# Designing a minibinder against the KH-like domain of Der

The target was the KH-like domain of Der, a GTPase involved in ribosome assembly, from Parasynechococcus marenigrum. The site was a face of its β-sheet, bordered by loops and a helix rich in basic residues.

Target sequence: RRVSTSVVNEVLKEALSWRSPPTTRGGRQGRLYYGTQVASRPPSFTLFVNDPKLFGDTYRRYVERQIREGLGFDGTPVKLYWRGKQ

The starting binder had 66 residues, forming an N-terminal loop and three helices: MKPIEEMTDEELEAWVERIVDKFARDPDARAGIRADAGPEGFEAALQRMIEAMREAIREAYREARQ

Every structure and binding effect described here is a computational prediction, not a measurement.

On the target, Tyr33, Tyr34, Thr36, Val38 and Phe48 lined the sheet face, with Arg2, Lys13, Arg28, Arg31, Arg41, Arg83 and Lys85 around it. In each trial, a script made one or more substitutions in the parent, meaning the best design so far, and the variant was compared with that parent.

## Helices 2 and 3 beside the target's Lys85 and Tyr33

Trial 1 made R48E in helix 3, and the variant was expected to be a much stronger binder. Arg48 had placed a positive charge close to the target's Lys85, whereas Glu48 rested against that lysine with the opposite charge. Relief of repulsion probably explained the gain. The binder's Asp36 also traded a hydrogen bond to target Tyr33 for one to Asn50 and a salt bridge with Arg28, while binder Ala29 met Tyr33. R48E was carried forward.

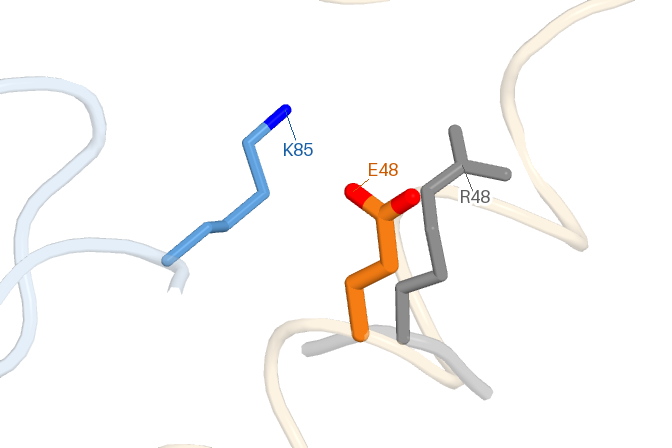
R48E beside target Lys85, with the old side chain gray, the new one orange and target residues blue. Dashes in these pictures mark polar contacts in a single prediction; a bond that most other predictions lack is treated as absent in the text.

Trial 2, A45I in helix 3, gave what was expected to be a much weaker binder. Alanine and isoleucine both only grazed the target's Lys85, so the added bulk bought no real contact. Binder Asp36 swung from target Arg28 and Asn50 toward Arg31 and Tyr33, suggesting a shifted fit, though the contacts did not explain so large a loss.

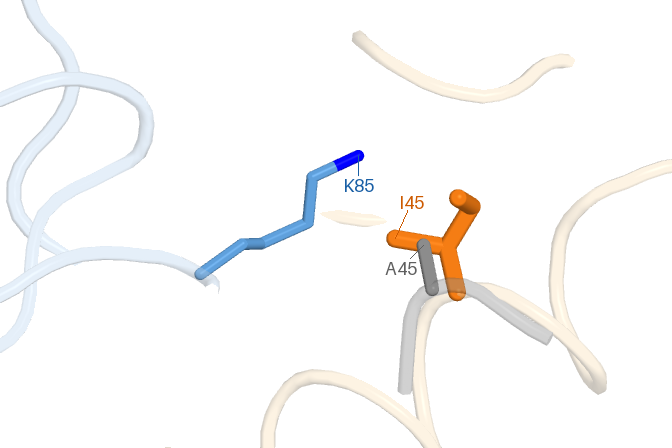
A45I with target Lys85.

With I33R in helix 2, trial 3 was also expected to yield a far weaker binder. The binder's Ile33 had lain against the target's Tyr33, and with arginine the complex could not be modelled reliably. A long cation was presumably a poor replacement for a hydrophobic group on an already basic surface.

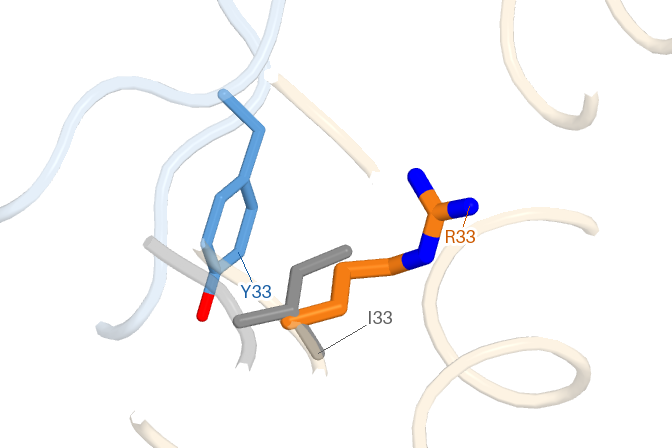
I33R with target Tyr33.

## The N-terminal loop, helix 1 and the Arg83 edge

Trial 4 introduced K2H in the N-terminal loop, and a much weaker binder was expected. Lys2 had formed a backbone hydrogen bond with the target's Arg2, but His2 held no lasting contact. Binder Glu5 also lost its hydrogen bonds to the backbone of target Ser40 and Arg41. Histidine has the same backbone groups as lysine, so the likely cause was a change in how the loop lay.

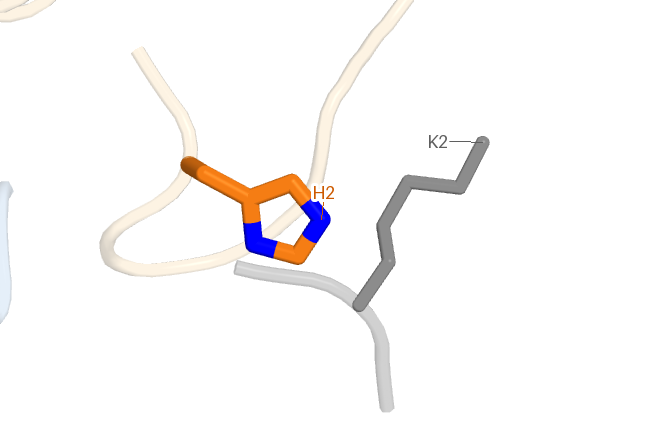
K2H, with the old binder laid onto the new pose and no target residue close enough to draw.

In trial 5, the E6Y variant was expected to be a weaker binder. Glu6 had only brushed the target's Arg41, while Tyr6 hydrogen-bonded to it, and binder Trp15 reached target Arg2. These additions may not have repaid the loss of a negative charge near an arginine.

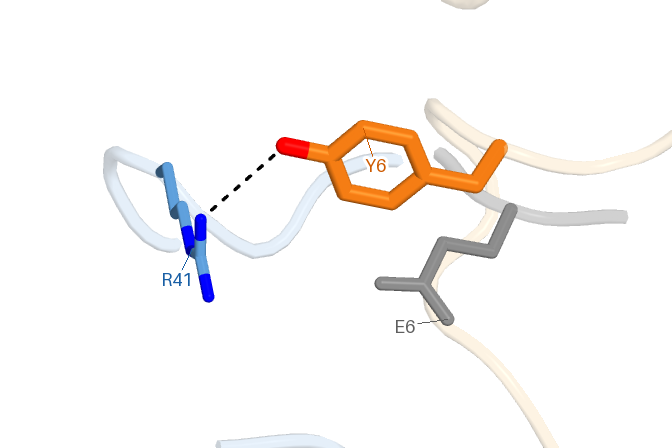
E6Y with target Arg41.

A56G, in trial 6, left predicted binding about the same. In helix 3, Ala56 had touched the target's Phe48 and Arg83, and glycine kept only a faint contact with Arg83. The methyl group apparently contributed little. The parent was retained.

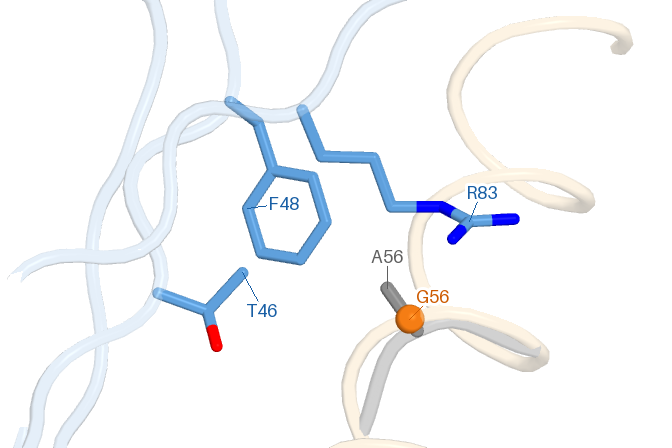
A56G with target Thr46, Phe48 and Arg83.

Trial 7 combined E5G, K22A and F23M, and the result was expected to be a far weaker binder. Gly5 lost the hold that Glu5 had on target residues Ala39 to Arg41, and binder Met1 and Lys2 left target Arg2. In helix 1, Ala22 remained marginal to the interface, and Met23 met the target's Tyr34 as phenylalanine had. Release of the loop was a plausible cause, but the three substitutions were not separated.

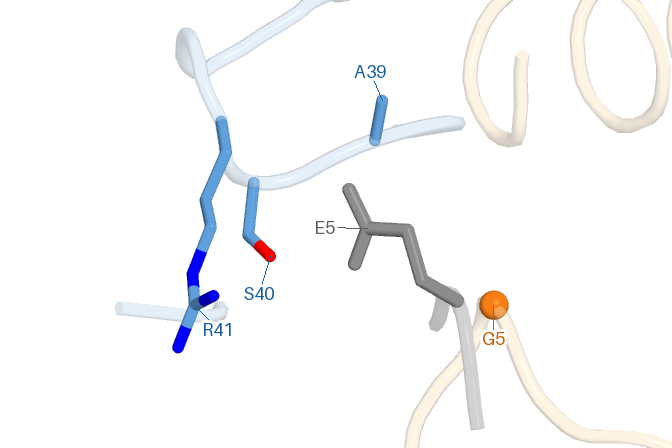
E5G with target Ala39, Ser40 and Arg41.

Trial 8 placed A52I in helix 3, producing what was expected to be a stronger binder. Ala52 had touched the target's Lys85, whereas Ile52 settled against Arg83 and Gly84. Glycine leaves its backbone exposed, and the stem of arginine is nonpolar, so a larger hydrophobic side chain probably covered this edge better. This variant became the parent.

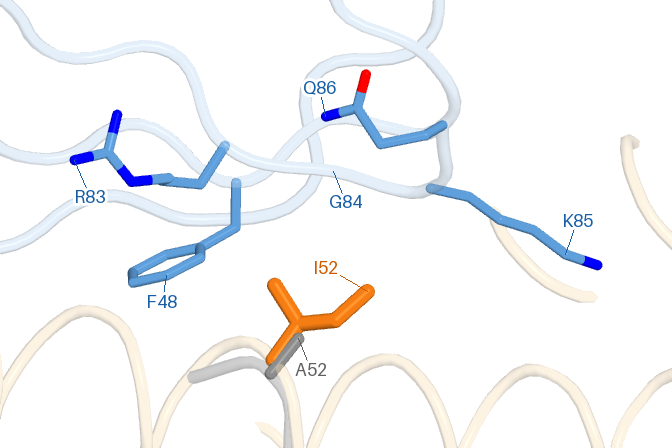
A52I with target Phe48, Arg83, Gly84, Lys85 and Gln86.

Trial 9 brought together I19W, G32W and I52M, and was expected to give a much weaker binder. In the parent, Ile19 had touched target Thr5, Gly32 had skirted Arg31 and Tyr33, and Ile52 had covered Arg83 and Gly84. No dependable arrangement emerged for the variant. Two tryptophans may have crowded the interface, although no single substitution could be blamed.

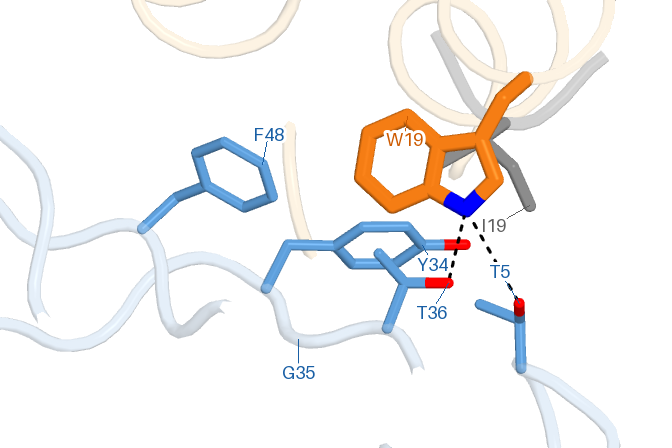
I19W with target Thr5, Tyr34, Gly35, Thr36 and Phe48.

I4V, E6D and K22M came together in trial 10, and the variant was expected to be a stronger binder. Val4 kept contact with the target's Val38 and exchanged Ala39 for Arg2. Asp6 formed a salt bridge with target Arg41, which glutamate had hardly reached, and Met22 leaned on target Thr5. The binder's Met1, Pro3 and Glu5 also gained contacts, with Val3, Ser40 and Arg41 respectively. The loop seemed better seated, and K22M removed a positive charge, but the credit belonged to the set. All three were carried forward.

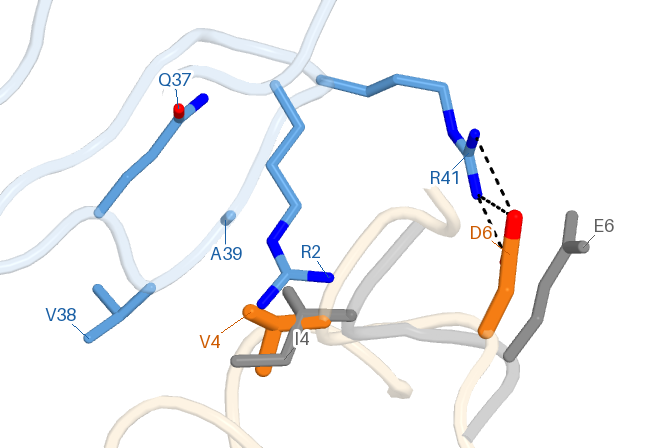
I4V and E6D with target Arg2, Gln37, Val38, Ala39 and Arg41.

A far weaker binder was expected from trial 11, which made E5S, D6N and A29I. Neither Ser5 nor Asn6 stayed in contact, so the hydrogen bonds to target Ser40 and Arg41 and the salt bridge with Arg41 disappeared. Binder Met1 came away too. In helix 2, Ile29 reached the target's Tyr34 as well as Tyr33. Both the lost acids and the extra bulk at position 29 could have contributed.

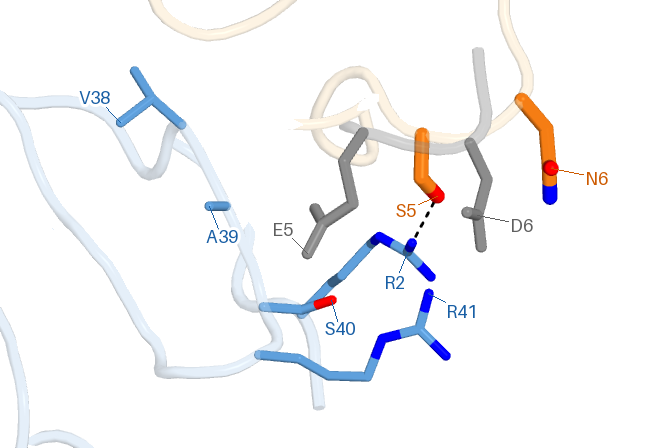
E5S and D6N with target Arg2, Val38, Ala39, Ser40 and Arg41.

Trial 12 made I52M alone, and the outcome was expected to be a weaker binder. Methionine touched the same target residues as isoleucine, Arg83 and Gly84, while the distant binder Pro3 lost contact with target Ser40. The local contacts did not explain the difference, though a flexible methionine may cost more to hold still than a branched isoleucine.

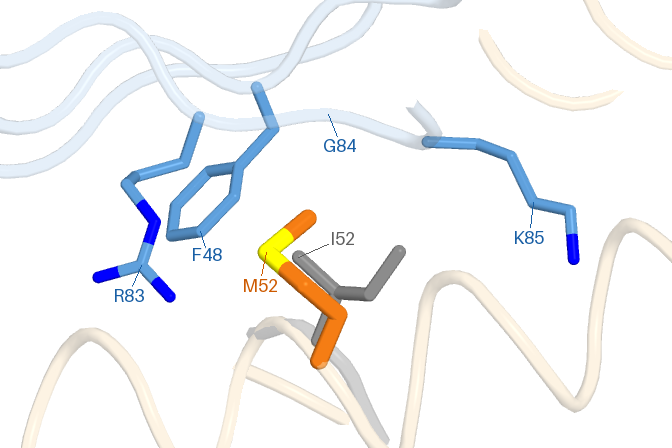
I52M with target Phe48, Arg83, Gly84 and Lys85.

## The sheet face and its borders

Trial 13 combined K2Q, I19S and M49I into what was expected to be a much weaker binder. Gln2 preserved the backbone hydrogen bond with target Arg2. Ser19, however, lost the target's Thr5, and Ile49 kept Tyr33 but lost Phe48. Binder Ile52 picked up Phe48, while Met53 and Ile57 left target Tyr34 and Thr36. Poorer hydrophobic coverage of the sheet was a reasonable explanation for the combined effect.

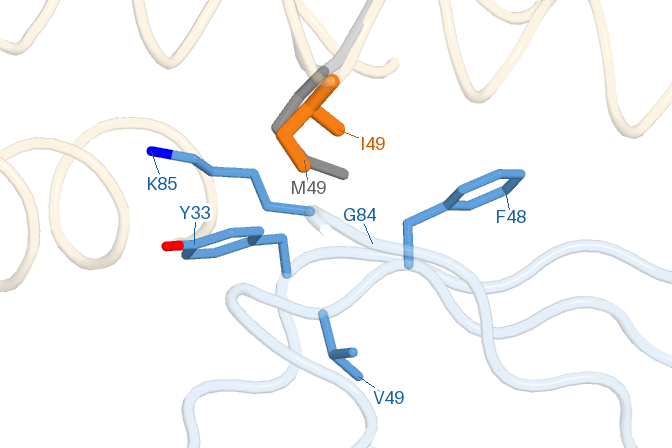
M49I with target Tyr33, Phe48, Val49, Gly84 and Lys85.

In trial 14, V4Y was expected to make a weaker binder. Tyr4 retained valine's contacts with target Arg2 and Val38, added Gln37 and Ala39, and hydrogen-bonded to the Gln37 backbone. Yet binder Met1 lost target Val3 and Ser4, and Pro3 lost Ser40. The large ring seemed to gain its contacts at its neighbors' expense.

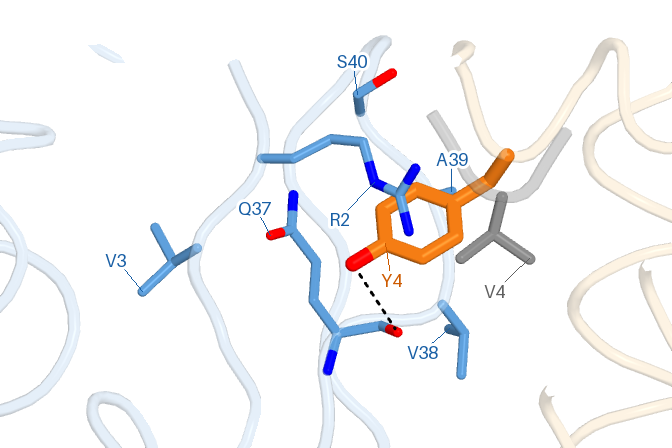
V4Y with target Arg2, Val3, Gln37, Val38, Ala39 and Ser40.

Trial 15, D36E in helix 2, was expected to be neither a stronger nor a weaker binder. Glu36 kept aspartate's salt bridge with target Arg28 and hydrogen bond to Asn50, and added a salt bridge with Arg31. Such pairs often yield little when exposed to water, and the net charge was unchanged. The parent kept Asp36.

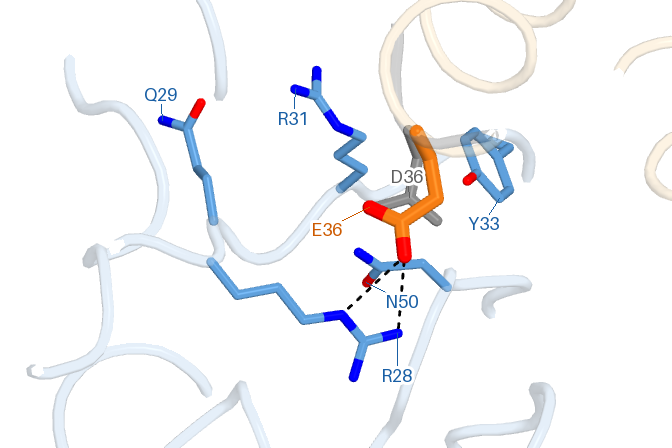
D36E with target Arg28, Gln29, Arg31, Tyr33 and Asn50.

After I19H in trial 16, the design was expected to be a far weaker binder. Ile19 in helix 1 had simply rested on the target's Thr5. Histidine hydrogen-bonded to Thr5 and Thr36 and touched Tyr34, but binder Lys2 and Val4 lost their hold on target Arg2, and Pro3 left Ser40. Enclosing a polar ring may have cost more than its hydrogen bonds returned, while also displacing the loop.

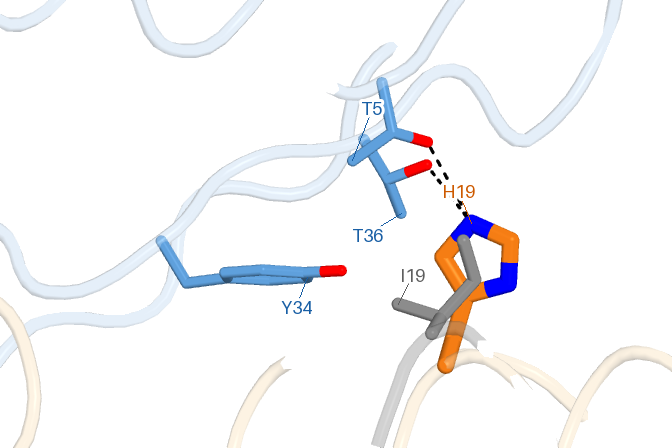
I19H with target Thr5, Tyr34 and Thr36.

Trial 17 made K2E, and a weaker binder was expected. Glu2 touched the target's Arg2, but the backbone hydrogen bond was gone and no salt bridge replaced it. Further along the loop, binder Pro3 left target Ser40, and Asp6 lost its salt bridge with Arg41. As with histidine, the loop's placement appeared to suffer, here despite a complementary charge.

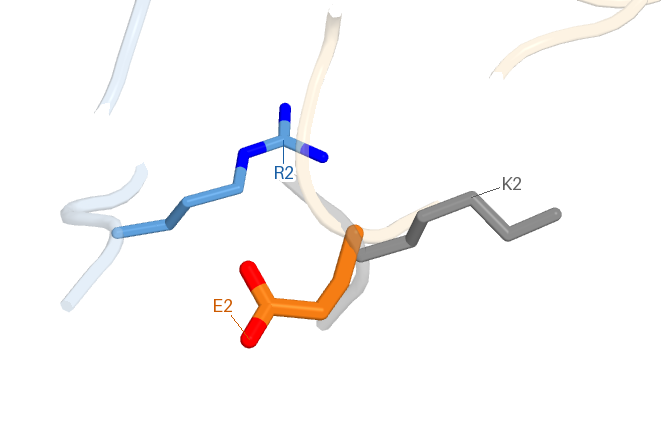
K2E with target Arg2.

The M49K variant of trial 18 was expected to be a much weaker binder. Lys49 in helix 3 lay against the target's Tyr33 and Phe48, as methionine had, but brought a positive charge into an aromatic patch near Lys85. Binder Asp6 and Asp36 lost their salt bridges with target Arg41 and Arg28. The misplaced charge probably outweighed new contacts from binder Met22, Phe23 and Ile52.

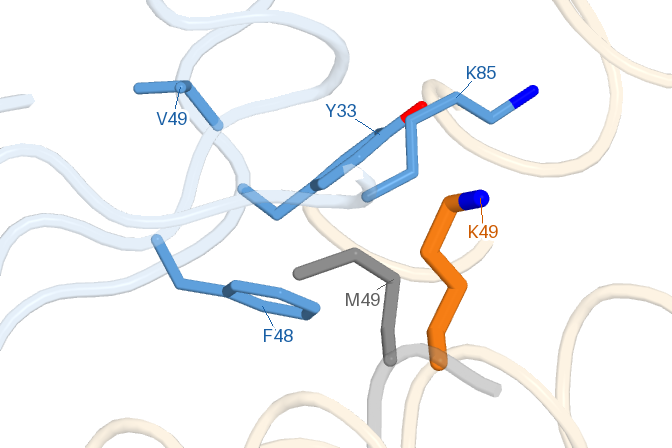
M49K with target Tyr33, Phe48, Val49 and Lys85.

Trial 19 introduced A29M in helix 2, and this design was expected to be a far weaker binder. Ala29 had touched the target's Tyr33, and methionine extended to Tyr34. Meanwhile, binder Asp26 lost both its contact with Tyr34 and its salt bridge with target Lys13. The longer side chain probably pushed that neighbor out of place.

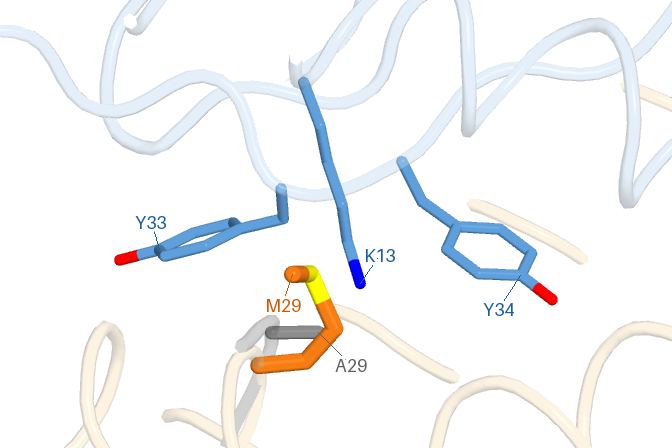
A29M with target Lys13, Tyr33 and Tyr34.

## The interface as a whole

The best design came from trial 10 and carried I4V, E6D, K22M, R48E and A52I. It was expected to be a much stronger binder than the starting design, and its interface was modelled with confidence.

Final sequence: MKPVEDMTDEELEAWVERIVDMFARDPDARAGIRADAGPEGFEAALQEMIEIMREAIREAYREARQ

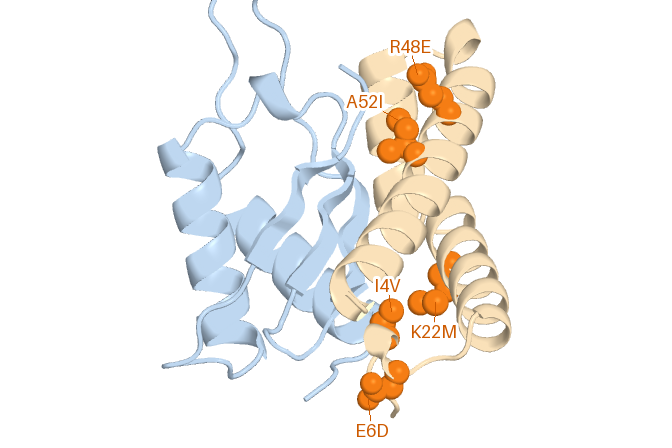
The final complex, with the target pale blue, the binder pale orange and the side chains that differ from the start as orange spheres.

The predictions favored a hydrophobic center on the binder. Phe23, Ile33, Met49 and Met53 covered the target's Tyr33, Tyr34 and Phe48, with Ile19 and Met22 against Thr5. Position 52 did best with isoleucine beside target Arg83 and Gly84, while positions 29 and 45 did best as alanine. Position 56 tolerated glycine.

Around that center, the predictions favored acids facing the target's basic residues. Glu48 opposite Lys85 had the clearest support. Binder Asp26 and Asp28 paired with Lys13, and either acid served at position 36 near Arg28. The N-terminal loop fared best with Lys2, Val4, Glu5 and Asp6 along the target's Arg2 and Val38 to Arg41, although support for the last three came partly or wholly from combined substitutions.

The predictions disfavored positive charge at binder positions 33, 48 and 49, histidine at 19, histidine or glutamate at 2, and tyrosine at 4 or 6. Above all, they argued against side chains that gained contacts of their own while unseating the rest of the interface.